Variants of a minibinder against a Coriobacteriia XRE family regulator

The target was an XRE family transcriptional regulator from Coriobacteriia.

Target sequence: MAIKDVLPRLRRERGLTQEDLAKKLFITRQAVSRWETGETAPGIDMTKLIAVTLDVPVTELLEMPEHYCQSCGMMFTAPDQHGHEADGTEVEDFCRWCYDDGAYTYETTMEDMIEDCAPRMAEAMGWTVDESASLLGAVLPTLKRWKKSR

Starting binder sequence: SAAALAYLGYFLAYQAKYVADRRKALRRRGGGEEDEELDRRLERELRELEDAVRRFREAVEAGDEERARRIVREVIERLRRR

Predicted starting complex, target first:
């Protein structure tokens, strides 16, 4: 779901007018209005601030697939994309590139995974690697593999 | 939005990597005629995915979000038929 589809509801649930939200974000009411009509969209840093301000996971403000890998965010589109436990049982939450045979396929850090993946996103978008890494840096920390327990 | 499109582009690039990795594994196995035929099919699939990434980038750069999303939808539908 796009931010225009969720932001008015999330804002209203917290009893905030567009102006109230704009004040909390140190922006104009018109900027909030343009997001809610879909005329513009906030950048990644602002999206992270909106998520903190409204106390929601940032992924609720992004257009995420209905089913995606909790390690790398890859969307699931076919049955052969899922990982498996050692006994062959399909794992719902992880793709086979990240989790298979009952374990993560290799040990890595979230930061190293972002560095490995960002160039591919950048190529597809015509973005810099840093722009892609910023988006991945917003998403991956919310996923089950990387989410901190404290 | 640009953030949502970036995630779709990320999906496309990973599909291309998946096919490329399968070709690499197939070649390490050594080949008979069945393996050579599979390699040709994977080569065609890889070229199609690389073309999809290129067309996606062109649509994004043109500001044509609808076209970019359509490209991803077509790839998803093709993957579901396999």
């Amino acid at each position: 779901m796009a931010i225009k589809d969720v932001l008015p509801r999330l804002r209203r649930e917290r009893g905030l007018t567009q102006e109230d939200l704009a004040k909390k974000l140190f922006i104009t009411r018109q900027a909030v209005s343009r997001w809610e009509t879909g005329e513009t969209a906030p950048g990644i840093d602002m999206t992270k601030l909106i998520a903190v301000t409204l106390d929601v996971p940032v992924t609720e403000l992004l257009e995420m697939p209905e089913h995606y890998c909790q390690s790398c965010g890859m969307m699931f589109t076919a049955p052969d994309q899922h990982g498996h436990e050692a006994d062959g049982t399909e794992v719902e939450d992880f793709c086979r590139w990240c989790y298979d045979d009952g374990a993560y396929t290799y040990e890595t850090t979230m930061e190293d995974m972002i560095e490995d993946c960002a160039p591919r996103m950048a190529e597809a978008m015509g973005w810099t690697v840093d722009e892609s890494a910023s988006l991945l840096g917003a998403v991956l920390p919310t996923l089950k593999r990387w989410k901190k327990s404290r | 939005s640009a953030a949502a499109l970036a995630y779709l582009g990320y999906f496309l690039a990973y599909q291309a990597k998946y096919v490329a990795d399968r070709r690499k594994a197939l070649r390490r196995r050594g080949g008979g005629e069945e393996d050579e035929e599979l390699d040709r099919r994977l080569e065609r699939e890889l070229r199609e995915l690389e073309d999809a990434v290129r067309r996606f980038r062109e649509a994004v750069e043109a500001g044509d979000e609808e076209r970019a999303r359509r490209i991803v939808r077509e790839v998803i539908e093709r993957l579901r038929r396999r």

All structures and binding outcomes here were computed, and none was checked by experiment.

The first design put histidine in place of Tyr18, on the binder's first helix, and the predicted effect on binding was favorable. Tyrosine had simply rested against target Trp97. Histidine kept that contact and added a hydrogen bond to it, which suggests that the smaller ring brought a polar atom within better reach of the indole. Binder Leu8, Tyr10 and Val53 also gained contacts. This design became the template, the best design so far, on which further mutations were made and against which they were judged.

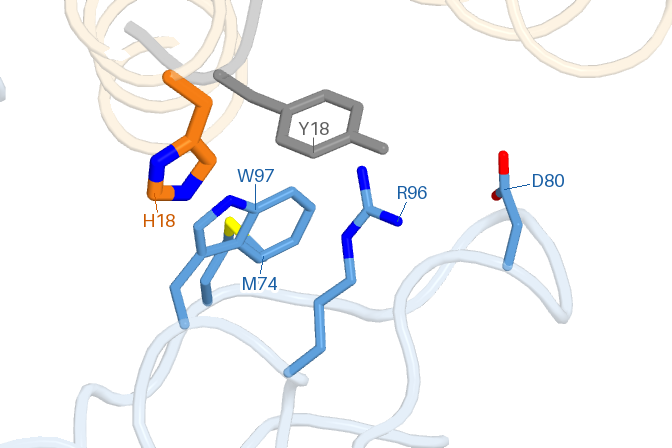
Histidine (orange) in place of binder Tyr18 (gray), with target Met74, Asp80, Arg96 and Trp97 in blue. Throughout, dashed lines are the polar contacts of just the one model drawn; the text counts only contacts that most of the models share.

With isoleucine in place of Tyr10 and tyrosine in place of Ala13, both on the first helix, predicted affinity fell sharply. Tyr10 had lain among target Met74, Cys117, Met121 and Leu136 while hydrogen bonding to the backbone of Cys72, and Ala13 had sat against target Arg120. The variant could not be placed reliably on the target. Isoleucine lacks tyrosine's reach and hydroxyl, and a ring at position 13 may have been too bulky, but the two effects were not separated.

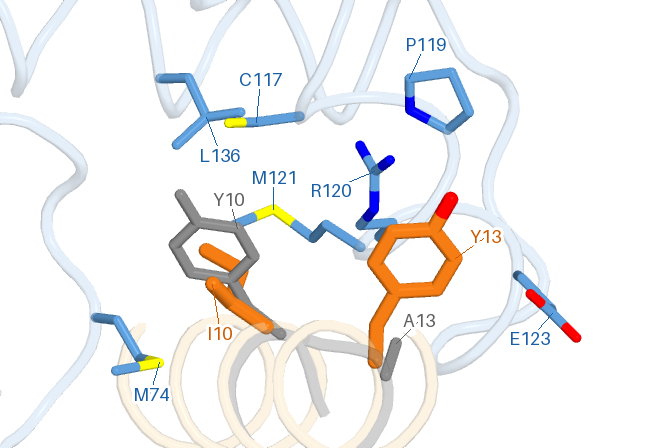
Isoleucine in place of Tyr10 and tyrosine in place of Ala13, laid onto the template's pose, with target Met74, Cys117, Arg120 and Met121.

The design with aspartate in place of Leu5, early in the first helix, was predicted to bind far worse. Aspartate still met target Met125, as leucine had, but the binder shifted, and its Ala6, Tyr10 and Phe11 lost contacts with target methionines. A carboxylate is costly to strip of water, and a methionine side chain probably offered little in return.

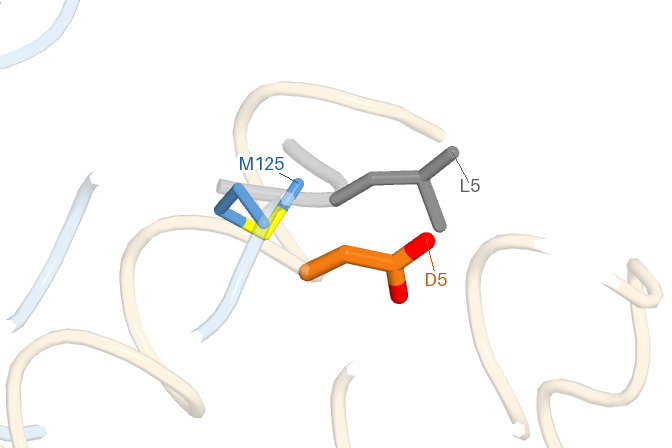
Aspartate in place of Leu5, with target Met125.

Leucine in place of His18, together with leucine in place of Ile76 on the third helix, had an unfavorable effect on modelled binding. Leu18 still lay against target Trp97 but could not hydrogen bond to it, and Leu76 only grazed target Thr77, where isoleucine had fitted closely. Binder Arg57 and Arg80 also lost their hydrogen bonds to the target backbone. Either mutation could have been responsible, and neither was kept.

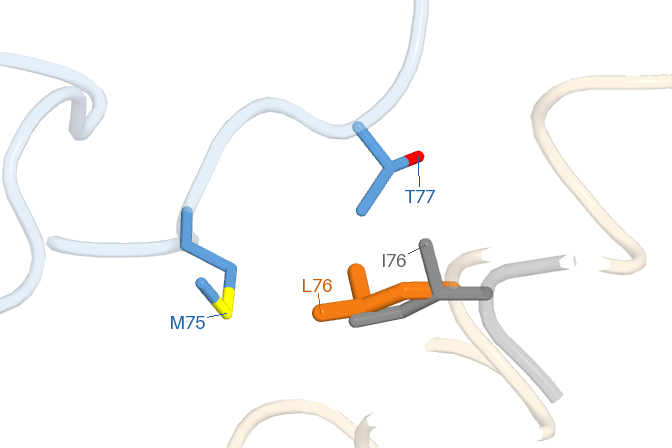
Leucine in place of Ile76, with target Met75 and Thr77.

As a result of methionine in place of Phe11 and proline in place of Arg69, computed affinity decreased. Phe11, on the first helix, had covered target Met75 and Thr77, whereas methionine lay against Met74 and Met75. Position 69 made no lasting contact in either design, but proline may have disturbed the third helix, whose Arg80 lost its hydrogen bond to target Thr77. The loss could not be assigned to either mutation alone.

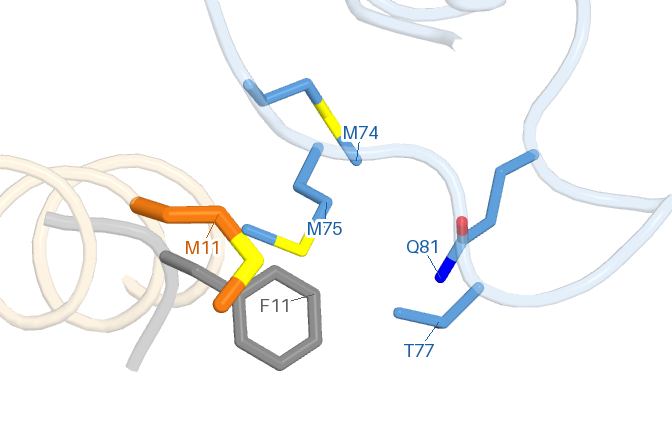
Methionine in place of Phe11, with target Met74, Met75, Thr77 and Gln81.

The design carrying methionine in place of Val60, on the second helix, was expected to bind worse. Valine had fitted against target Met125, while methionine gave up that contact and merely brushed Ala124. Both side chains are nonpolar, so the compact shape of valine was the likely advantage.

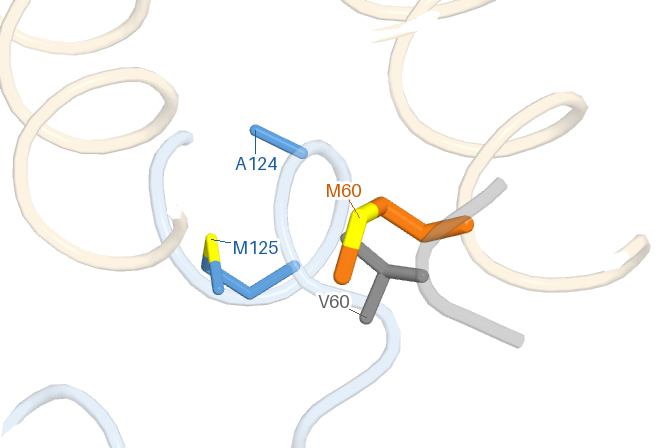
Methionine in place of Val60, with target Ala124 and Met125.

For tyrosine in place of Ala6 combined with leucine in place of Phe11, the predicted effect was strongly unfavorable. No dependable binding arrangement emerged. In the template, Ala6 was tucked among target Met121, Met125 and Trp127, where a tyrosine ring would plausibly have been crowded. Removing the aromatic ring that lay on target Met75 and Thr77 may also have contributed.

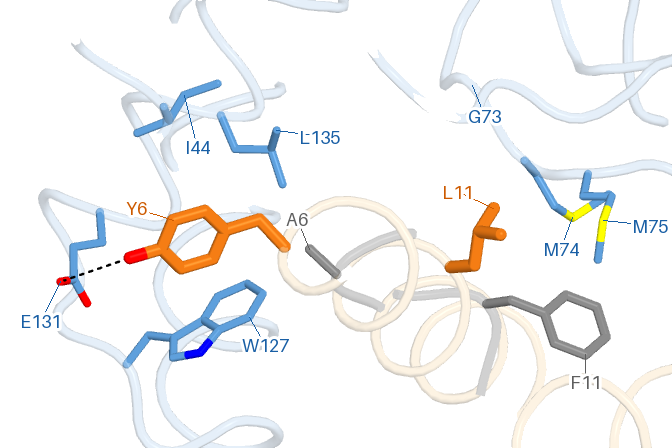
Tyrosine in place of Ala6 and leucine in place of Phe11, with target Met74, Met75, Trp127 and Leu135.

With glutamine in place of Phe11 as the sole mutation, predicted affinity declined. Glutamine touched target Met74 and formed hydrogen bonds to Thr77 and Gln81, but it left Met75, and binder Tyr10, Tyr14 and Arg57 each lost some packing. Hydrogen bonds that water could equally supply were apparently a poor exchange for a broad ring against methionine.

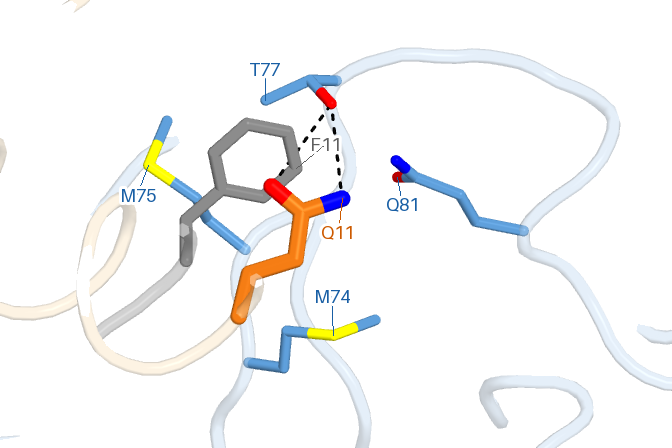
Glutamine in place of Phe11, with target Met74, Met75, Thr77 and Gln81.

The design with phenylalanine in place of Arg57, on the second helix, was modelled as binding far worse. Arginine had run along target Ala124 and Gly126 and hydrogen bonded to the backbone of Glu123. Phenylalanine has neither that flexibility nor a side-chain donor, which may explain the result, although the variant's position on the target was too uncertain to show new contacts.

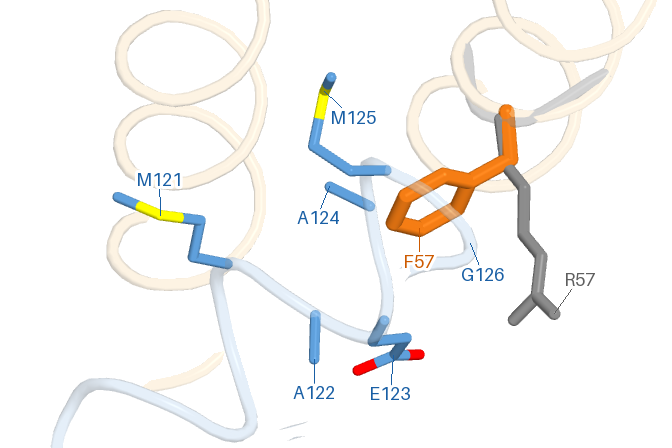
Phenylalanine in place of Arg57, laid onto the template's pose, with target Glu123, Ala124, Met125 and Gly126.

Leucine in place of Ala3 and aspartate in place of Arg22, toward opposite ends of the first helix, together had a favorable effect on predicted binding. Leucine lay against target Leu135, as alanine had. Arg22 had lacked a steady partner, whereas aspartate formed a salt bridge with target Arg96 and both touched and hydrogen bonded to Trp97. Matching the target's positive charge is an attractive explanation, though neither mutation was tested alone. Both were carried into the new template.

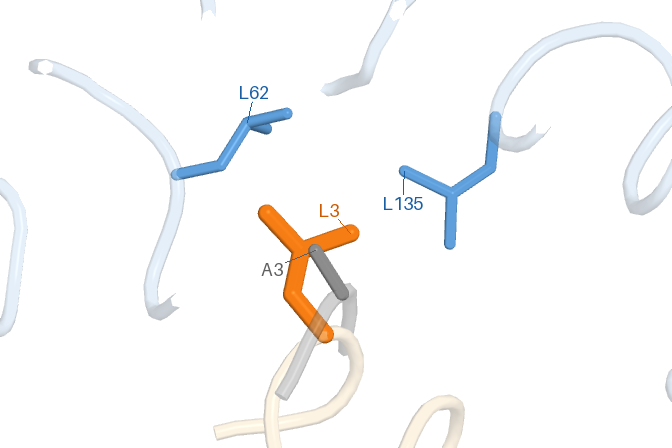
Leucine in place of Ala3, with target Leu62 and Leu135.

As a result of proline in place of Ser1, at the binder's amino terminus, and leucine in place of Asp22, computed affinity dropped steeply. Serine's hydrogen bond to target Glu63 disappeared, as did aspartate's ties to target Arg96 and Trp97, and neither new residue found a stable partner. The binder also shifted, its Leu3, Ala6 and Phe11 losing nonpolar contacts. The polar links may have helped hold the helix in register, but their separate shares were unknown.

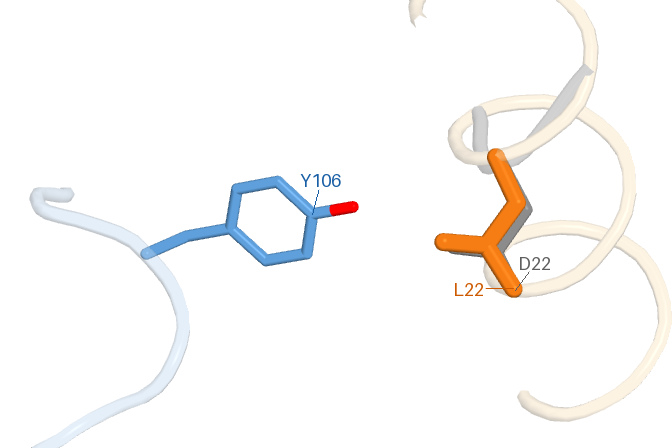
Leucine in place of Asp22, with the old binder laid onto the new pose and target Tyr106 drawn.

The design with valine in place of Leu3 was predicted to bind about as well as the template. Valine rested on target Leu62 instead of Leu135, so one nonpolar contact seemed to substitute for another. The template retained leucine.

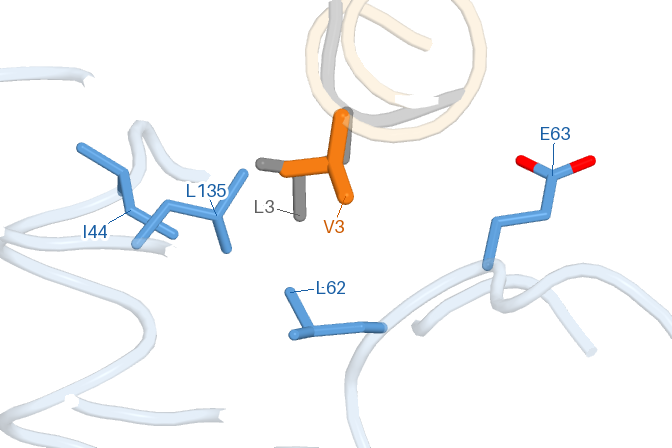
Valine in place of Leu3, with target Ile44, Leu62, Glu63 and Leu135.

Glutamine in place of Arg80, on the third helix, had essentially no effect on modelled binding. It lost arginine's contact with target Ala78 but preserved the hydrogen bond to the backbone of Thr77, suggesting that a neutral donor served as well as a charged one. The mutation was not carried forward.

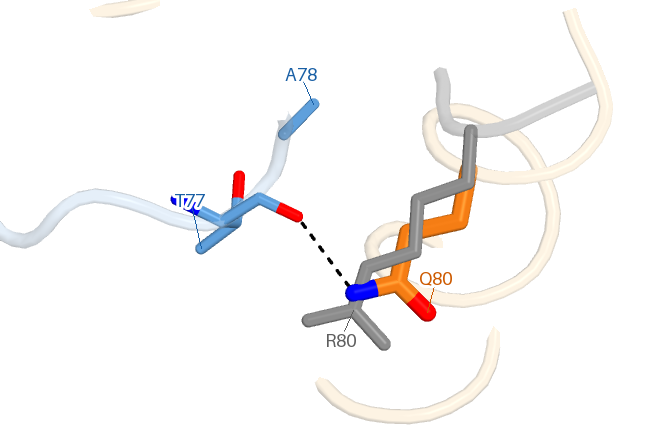
Glutamine in place of Arg80, with target Thr77 and Ala78.

With serine in place of Tyr14, midway along the first helix, predicted affinity increased. Tyrosine had pressed against target Cys72, Met74, Cys117 and Arg120. Serine kept the Met74 contact and formed a hydrogen bond to Arg120. The ring may have fitted awkwardly despite its wider contact, leaving a small polar group better suited to the neighboring arginine. This design became the template.

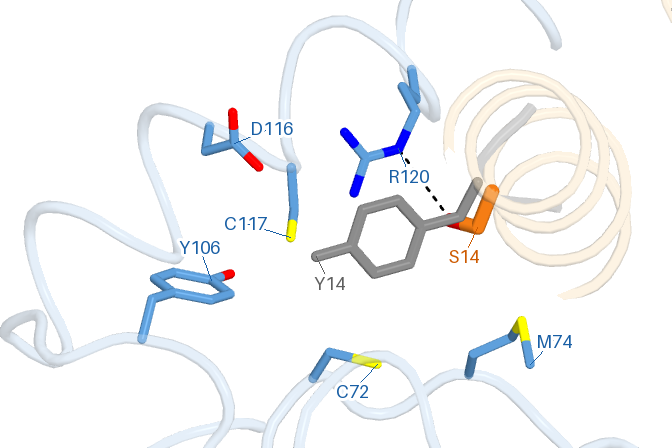
Serine in place of Tyr14, with target Cys72, Met74, Cys117 and Arg120.

The design bearing aspartate in place of Glu61, on the second helix, was expected to bind much like the template. Glutamate had only skimmed target Gly126, and the shorter acid made no persistent contact, so little appeared to be at stake. Glutamate stayed.

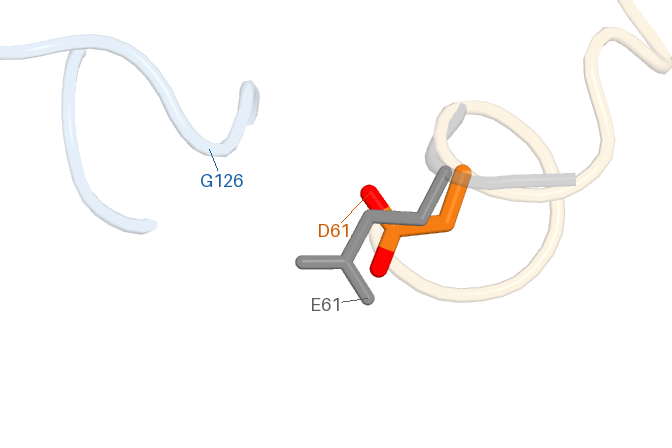
Aspartate in place of Glu61, with target Gly126.

For tyrosine in place of Leu5, the computed effect on binding was about neutral. The ring lay against target Met125 as leucine had, although binder Ala6 and Arg57 lost some packing. Set beside the aspartate result, this suggested that position 5 needed nonpolar surface more than a particular shape. The template was unchanged.

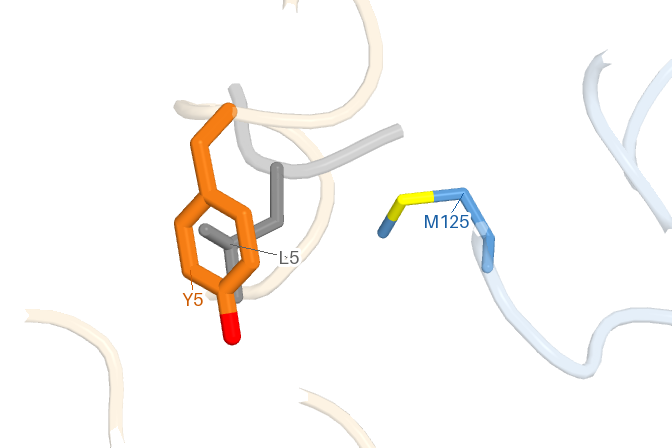
Tyrosine in place of Leu5, with target Met125.

The best design overall carried leucine in place of Ala3, serine in place of Tyr14, histidine in place of Tyr18 and aspartate in place of Arg22. It was predicted to bind far better than the starting binder, and its interface was modelled with confidence.

Final binder sequence: SALALAYLGYFLASQAKHVADDRKALRRRGGGEEDEELDRRLERELRELEDAVRRFREAVEAGDEERARRIVREVIERLRRR

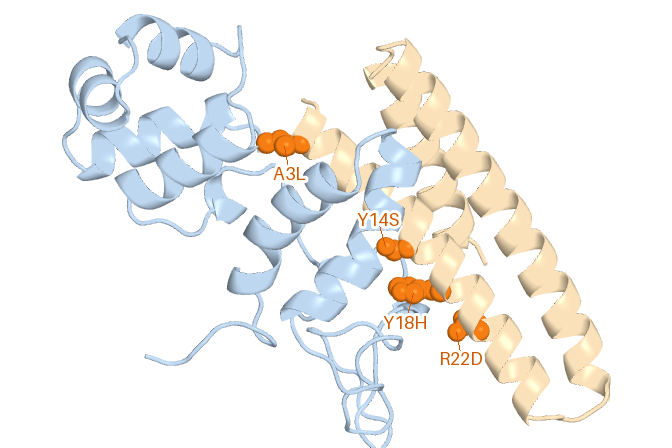
The whole final complex, with the target pale blue, the binder pale orange and the side chains that differ from the start as orange spheres.

The predictions favored a first helix that presented nonpolar side chains to the target's methionine-rich surface. That meant leucine or tyrosine at binder position 5 against target Met125, phenylalanine at 11 against Met75, and leucine or valine at 3 near Leu62 and Leu135. A small Ala6 and a Tyr10 reaching the backbone of target Cys72 also appeared central, although both were changed only in paired mutations. On the second helix, the preference was for compact Val60 and for Arg57 bonded to the backbone of target Glu123.

Further along the first helix, the predictions favored short polar side chains: serine at 14 beside target Arg120, histidine at 18 against Trp97 and, on paired evidence, aspartate at 22 facing Arg96. In the final complex it was Asp22, rather than His18, that hydrogen bonded to target Trp97. Binder position 80 accepted arginine or glutamine, and position 61 either acid. The predictions disfavored aspartate at 5, glutamine at 11, phenylalanine at 57 and methionine at 60, and they counseled caution with bulk at 6 or 13 and with proline inside the third helix.